The target was a bacterial DUF4437 domain-containing protein.

Target sequence: MKRVVAHTRELEWVDGPYPGVKMKVFPSDIESGTYTILLDVPPGARLEQHDEPLNEVFYILSGTVTIEGKACTEGTYYFTPAGMSHGPFETQEGCLILVTKFSR

Starting nanobody, numbered sequentially along the chain: QVQLQESGGGLVQPGGSLRLSCAASGFTVSRALNGWFRQAPGKEREFVAASIEILGATNYADSVKGRFTISTDNAKNTVYLQMNSLNSGDTAVYYCAANKGYELKYRDSEPYDYWGQGTQVTVSS

Predicted structure:
């Protein structure tokens, strides 16, 4: 495993699995099993989620996302254990989310 | 230990479709950076597509976006490149490549540690 220091300006926006959603992928060591991405979720987006194969943390950096009917704003920490179903996620105004996925 | 083997190349008519396969061993494709590159005669190798399956992340060269799709079959540990609406500019040897870590410059060939031997795609009437 290696120490990683990366600023988002060094990363490129790439397409994600949801229409209109873009992401920046931080460098990671595959052996760590840890993945961190920055999600840019456009206004009106709906993210359909099923079971997560990895533990997953969402941290809301800006905007609002509704998760299973509950509004989550800037500063919200949302953790889903591997194998637990969650979603849908919706945003009217758009949001920026830091997402970390990790295995046990 | 790590091996990548391309297959599925061949001769196809303009406007046709072809699916390339990249069978991998020695790592799990769904947890890696996987890329496709191509090299036409007399030209430098160029980026075609890349993905990180576990994240749902994809990126394509502008010249192929909308026509090509990178995907994986995790049960077979295989990466695919579906190529539609082929034209003569797509004629090249296609290489699959992998990096077991994620790199900032995945469009460049230098970050990729592992490469296949290549499969020829020829678009002709």
């Amino acid at each position: 495993m290696k120490r990683v220091v990366a600023h988002t300006r060094e990363l490129e926006w790439v397409d994600g699995p949801y229409p209109g959603v873009k992401m920046k992928v931080f460098p990671s060591d595959i052996e760590s099993g840890t993945y961190t991405i920055l999600l840019d979720v456009p206004p009106g987006a709906r993210l359909e989620q099923h079971d997560e194969p990895l533990n997953e943390v969402f941290y809301i950096l800006s905007g609002t996302v509704t998760i299973e009917g509950k509004a989550c704003t800037e500063g919200t920490y949302y953790f889903t254990p591997a194998g637990m179903s969650h979603g849908p996620f919706e945003t009217q105004e758009g949001c920026l989310i830091l997402v970390t996925k990790f295995s046990r | 230990q790590v091996q990548l083997q391309e297959s599925g190349g061949g001769l196809v008519q303009p406007g046709g479709s072809l699916r390339l396969s990249c069978a991998a061993s020695g790592f799990t494709v769904s947890r890696a950076l996987n890329g496709w590159f191509r090299q036409a005669p007399g030209k430098e190798r160029e980026f075609v597509a890349a993905s990180i399956e576990i994240l749902g992340a994809t990126n394509y060269a502008d010249s192929v976006k909308g026509r090509f799709t990178i995907s994986t079959d995790n049960a077979k540990n295989t990466v695919y490149l579906q190529m539609n609406s082929l034209n003569s500019g797509d004629t090249a040897v296609y290489y699959c490549a992998a990096n077991k870590g994620y790199e900032l410059k995945y469009r460049d060939s230098e970050p990729y540690d592992y490469w296949g031997q290549g499969t020829q795609v020829t678009v002709s009437s």

All structures and binding outcomes here were predicted from models of the interface, and none was measured.

## Design 1: Leu104Gly

As a result of Leu104Gly, in the binder's CDR3, predicted affinity rose over that of the starting design. Leucine had rested against the target's Pro27, whereas glycine formed a backbone-to-backbone hydrogen bond with the target's Glu12. Having no side chain, glycine may have let the loop settle closer.

The binder's Arg31, Ile52 and Ala57 gained packing on the target's Glu31, Ile30 and Val14, respectively. The binder's Ile54 left the target's Leu54, its Leu55 left Ile37, and its Tyr106 lost a hydrogen bond to Glu12. This design became the incumbent.

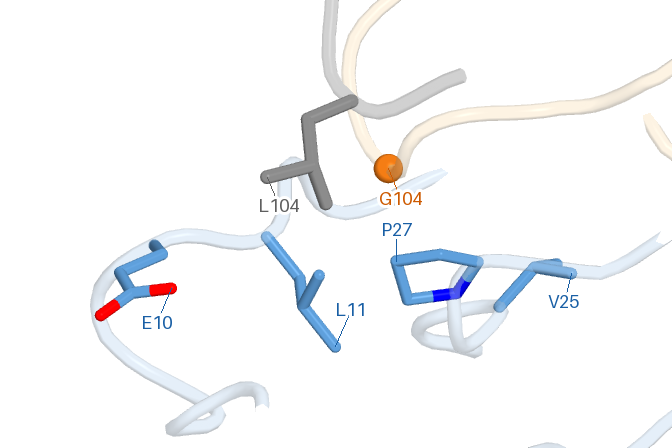
Leu104Gly near the target's Leu11, Val25 and Pro27, with the old side chain in gray, the new in orange and target residues in blue. These views use one predicted model apiece and draw its polar contacts as dashes; the discussion ignores those that don't recur across predictions.

## Design 2: Lys105Leu

Lys105Leu, also in CDR3, appeared to impair predicted binding. Lysine had lain against the target's Glu12, while leucine packed on Val14 instead. The binder's Asn59 and Lys65 gained contacts, but the packing that Arg31, Ile52 and Ala57 had just acquired disappeared. A positive side chain may have suited this acidic neighborhood better than a hydrophobic one. The incumbent stayed.

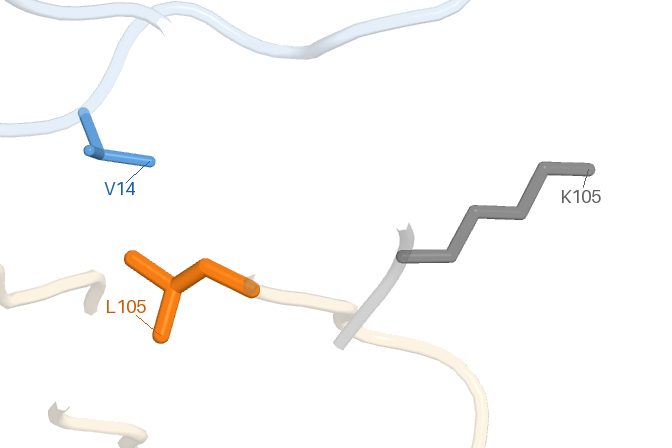
Lys105Leu beside the target's Val14, with the old binder laid onto the new pose.

## Design 3: Arg31Met

When Arg31Met was made in CDR1, the binder was predicted to bind worse. Both side chains packed on the target's Glu31, but methionine offered no positive charge to complement it, which may have mattered even without a salt bridge. The binder's Ala57 also left the target's Val14, and its Arg107 lost a backbone hydrogen bond to Glu12. The edit was dropped.

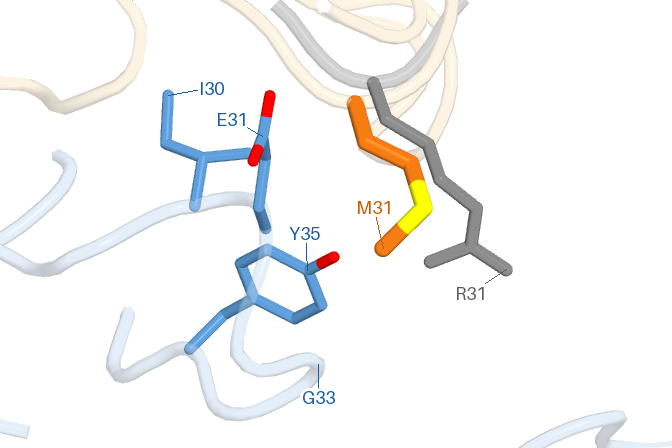
Arg31Met with the target's Ile30, Glu31 and Tyr35.

## Design 4: Leu55Pro

The Leu55Pro variant, altered in CDR2, bound far worse in the prediction. Leucine had covered Val25 and Tyr35 on the target's strands. Proline kept both and added Ile37, while the binder's Arg31 reached the target's Ile30, so the contacts did not explain the loss. Proline restricts the backbone and lacks an amide hydrogen, and it may have strained the loop. Leu55 was retained.

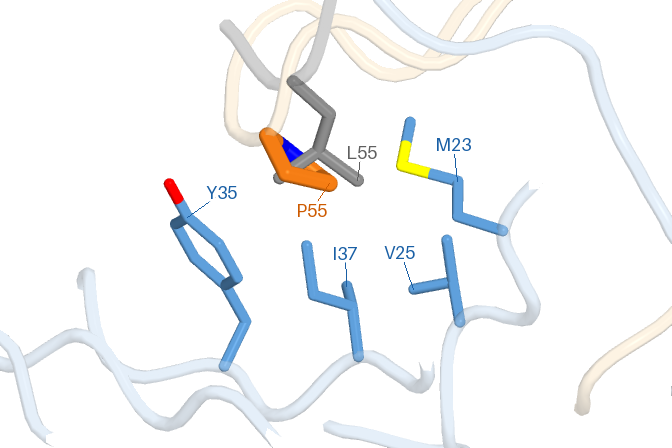
Leu55Pro against the target's Val25, Tyr35 and Ile37.

## Design 5: Gly104Lys

As a result of Gly104Lys, predicted affinity fell sharply. The incumbent's glycine had hydrogen-bonded to the backbone of the target's Glu12. With lysine, the binder could not be placed reliably, so no new contacts could be read. A long side chain may have crowded this part of CDR3, even with a charge opposite to the glutamate's. Glycine stayed.

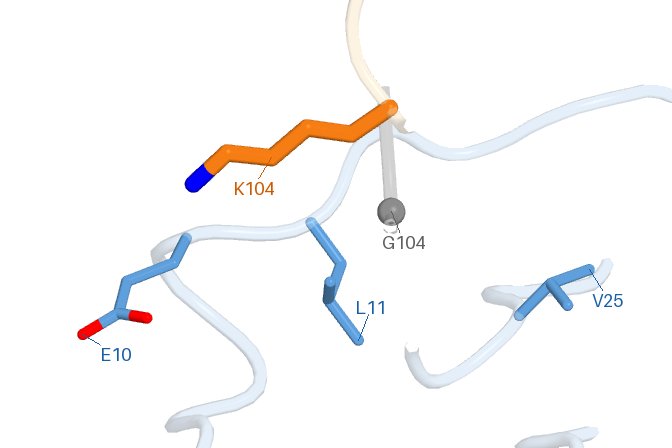
Gly104Lys near the target's Glu10, Leu11 and Val25.

## Design 6: Gly104His

Gly104His appeared to impair predicted binding severely. Histidine's ring, like lysine's chain, left the binder's placement too uncertain to interpret. Glycine had now outperformed a hydrophobic, a charged and an aromatic residue, suggesting that position 104 needed small size or backbone freedom. The incumbent was unchanged.

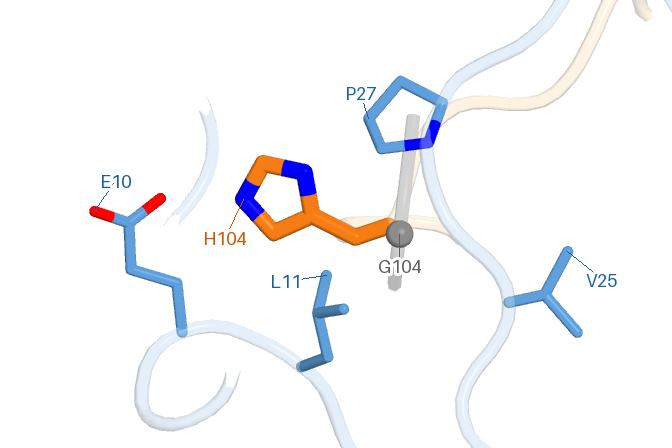
Gly104His near the target's Leu11, Val25 and Pro27.

## Design 7: Tyr102Ala

When Tyr102Ala was made in CDR3, the binder was expected to bind far worse. Tyrosine had packed on the target's Val25 and Ile30 and formed a backbone-to-backbone hydrogen bond with Ser28. Alanine kept that bond and the Ile30 contact but no longer reached Val25.

The binder's Ile54 moved onto the target's Ile30, but its Arg31, Ile52 and Lys105 all lost their packing. The ring probably both covered hydrophobic surface and steadied the surrounding interface, which the backbone bond alone could not do. The edit was discarded.

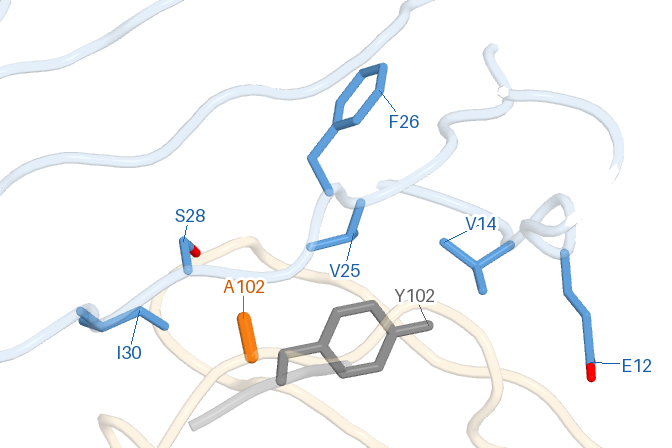
Tyr102Ala among the target's Val25, Phe26, Ser28 and Ile30.

## Design 8: Tyr106Trp

The Tyr106Trp variant, another CDR3 change, was predicted to bind better. Tyrosine had packed on the target's Glu12 and Val14, with a backbone hydrogen bond to Glu12 and a hydrogen bond to the Trp13 backbone. Tryptophan gave up those bonds but extended the packing to Val25. Its larger ring system plausibly bridged the target's loop and the neighboring strand.

The binder's Asn59 gained a hydrogen bond to the target's Glu12 and packing on Val14, and its Tyr102 bonded to the Val25 backbone. Ala57 and Lys105 of the binder lost their packing, and Gly104 lost its hydrogen bond, so that bond was evidently dispensable. This design became the incumbent, carrying Gly104 and Trp106.

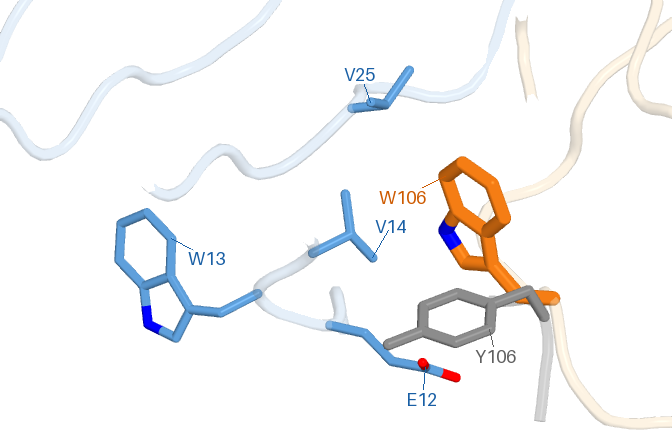
Tyr106Trp with the target's Glu12, Trp13, Val14 and Val25.

## Design 9: Glu103Asp

As a result of Glu103Asp, predicted affinity increased. This CDR3 residue only grazed the target's Pro27 before and after, and no other contact changed, so the contacts offered no explanation. Aspartate keeps the negative charge on a shorter side chain and may have suited the loop's shape. The new incumbent carried Asp103, Gly104 and Trp106.

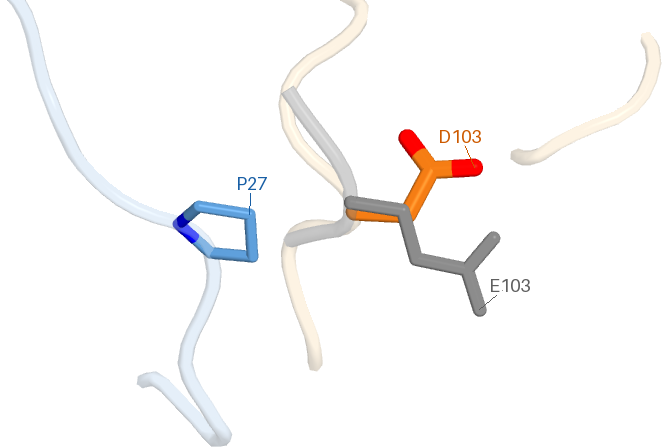
Glu103Asp beside the target's Pro27.

## Design 10: Gly101Ser

Gly101Ser appeared to have little effect on predicted binding. Both residues sat in CDR3 at the fringe of the target's Ser28, Asp29 and Ile30, making only glancing contact. There seemed to be room for a small polar side chain, but little for it to gain. The incumbent kept Gly101.

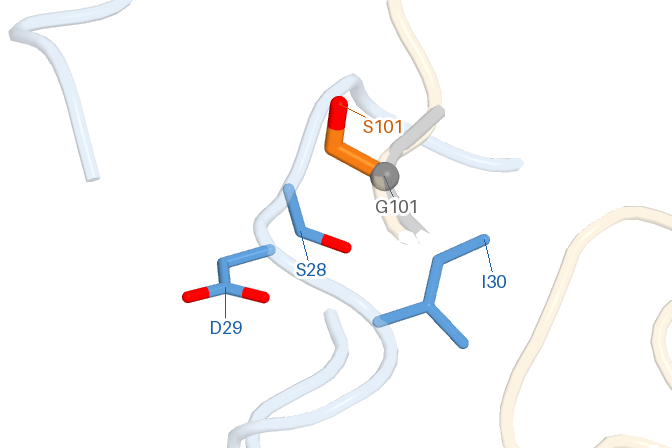
Gly101Ser near the target's Ser28, Asp29 and Ile30.

## Design 11: Trp106Tyr

When Trp106Tyr was made, restoring the original residue, the binder was predicted to bind far worse. Tyrosine regained its hydrogen bond to the target's Trp13 backbone and kept Val14, but lost tryptophan's packing on Glu12 and Val25. Hydrogen bonds from the binder's Asn59, Lys100 and Tyr102, to the target's Glu12, Ile30 and Val25 respectively, also disappeared. Broad coverage seemed more valuable here than tyrosine's hydrogen bond. Trp106 stayed.

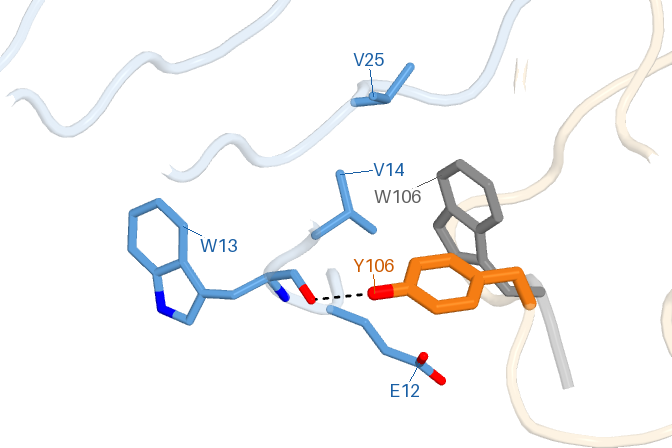
Trp106Tyr with the target's Glu12, Trp13, Val14 and Val25.

## Design 12: Ile52Val

The Ile52Val variant, altered in CDR2, bound worse in the prediction. Isoleucine had packed on Ile30 in a short helix of the target. Valine, one carbon smaller, made no lasting contact, and the binder's Lys100 lost both its backbone bond to Ile30 and its packing on Glu31. Isoleucine's extra reach probably helped hold the binder against this helix. The incumbent was kept.

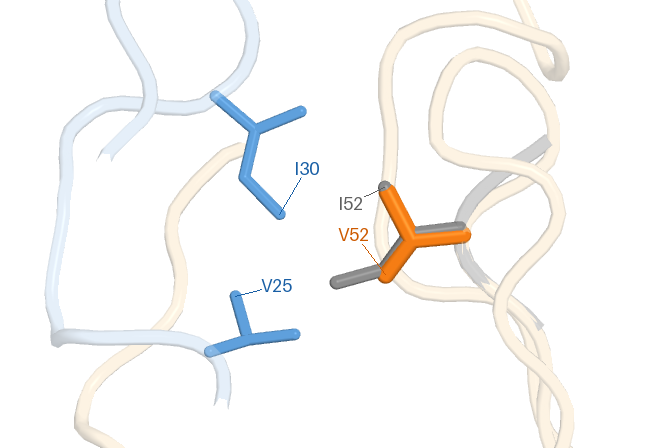
Ile52Val near the target's Val25 and Ile30.

## Design 13: Trp106Phe

As a result of Trp106Phe, predicted affinity dropped steeply. Phenylalanine packed on the target's Val14 and made a backbone hydrogen bond to Glu12, but, like tyrosine, it missed Val25. The binder's Tyr102 lost its bond to the Val25 backbone and its packing on Pro27, and Arg107 lost its salt bridge with the target's Glu12. Both single-ring residues had fallen short, suggesting that the site needed tryptophan's size as well as an aromatic surface. The edit was dropped.

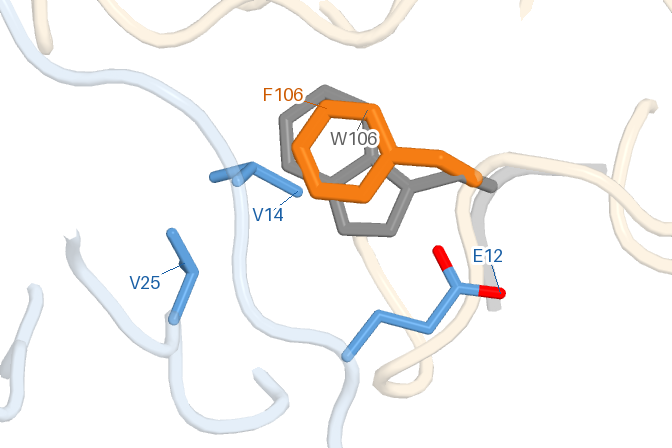
Trp106Phe with the target's Glu12, Val14 and Val25.

## Design 14: Pro111Glu

Pro111Glu appeared to leave predicted binding about the same. Neither residue at this later CDR3 position made sustained contact with the target, which probably explained why a rigid ring could be exchanged for a flexible, charged side chain with so little effect. The incumbent kept Pro111.

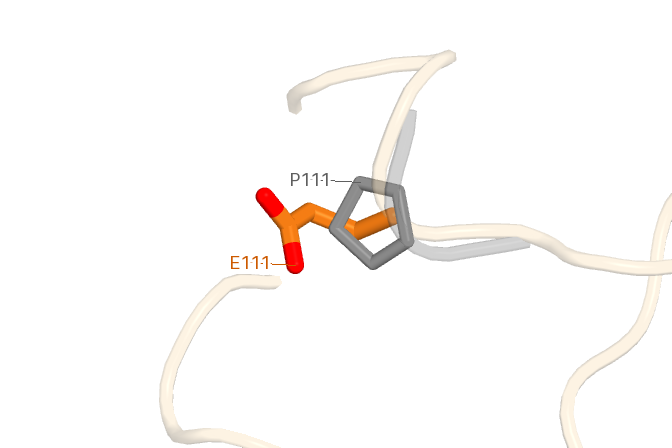
Pro111Glu, with no target residue close enough to be drawn.

## Design 15: Asn59Leu

When Asn59Leu was made in CDR2, the binder was expected to bind about equally well. Leucine kept asparagine's packing on the target's Val14 but could not hydrogen-bond to Glu12. The binder's Arg31 gained packing on the target's Glu31, while its Lys100 lost contact with Ile30 and Glu31. Either these changes balanced out or the asparagine's bond contributed little. Asn59 was retained.

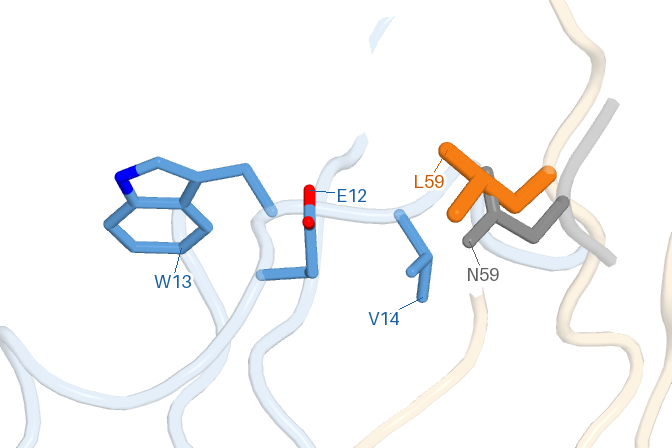
Asn59Leu beside the target's Glu12, Trp13 and Val14.

## Design 16: Gly101Lys

The Gly101Lys variant bound about as well as the incumbent in the prediction. Where glycine had only brushed the target, lysine packed on Asp29, though without a salt bridge. The binder's Ala57 also reached the target's Met23. As with serine, the position seemed tolerant but unrewarding, and the edit was not carried forward.

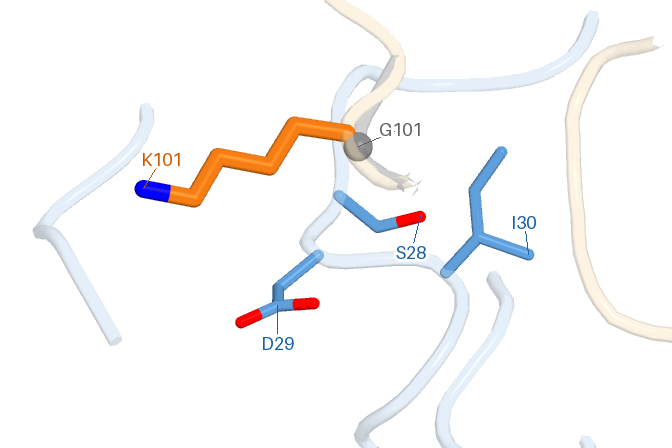
Gly101Lys near the target's Ser28, Asp29 and Ile30.

## What the predictions favored

The best design overall was Design 9, combining Glu103Asp, Leu104Gly and Tyr106Trp. It was predicted to bind far better than the starting nanobody, with a confidently modeled interface.

Final sequence: QVQLQESGGGLVQPGGSLRLSCAASGFTVSRALNGWFRQAPGKEREFVAASIEILGATNYADSVKGRFTISTDNAKNTVYLQMNSLNSGDTAVYYCAANKGYDGKWRDSEPYDYWGQGTQVTVSS

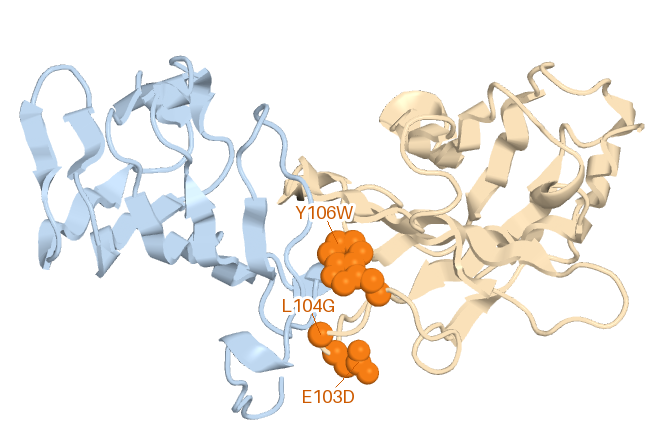
The whole final complex, with the target in pale blue, the binder in pale orange and the side chains that differ from the start as orange spheres.

The predictions favored large aromatic side chains converging on the target's Val25. The binder's Trp106 spanned Glu12, Val14 and Val25, while its Tyr102 covered Val25, Phe26, Pro27 and Ile30 and hydrogen-bonded to the backbone at Val25 and Ser28. From CDR2, the aliphatic Ile52 met the target's Ile30, Ile54 met Tyr35, and Leu55 met Val25 and Tyr35.

Polar contacts surrounded this core. The binder's Arg107 and framework Lys65 formed salt bridges with the target's Glu12 and Asp15, respectively, although Lys65 also lay near the target's like-charged Lys22. The binder's Thr58 and Lys100 bonded backbone to backbone with the target's Asp15 and Ile30. None of these binder residues was edited, so their individual worth remained untested.

Elsewhere in the binder, the predictions favored glycine at 104, aspartate over glutamate at 103, and the original positive residues at 31 and 105 over the hydrophobic replacements tried. Positions 59, 101 and 111 tolerated their edits without benefit. The changes to avoid, by these predictions, were bulk at 104, proline at 55, and smaller side chains at 52, 102 or 106.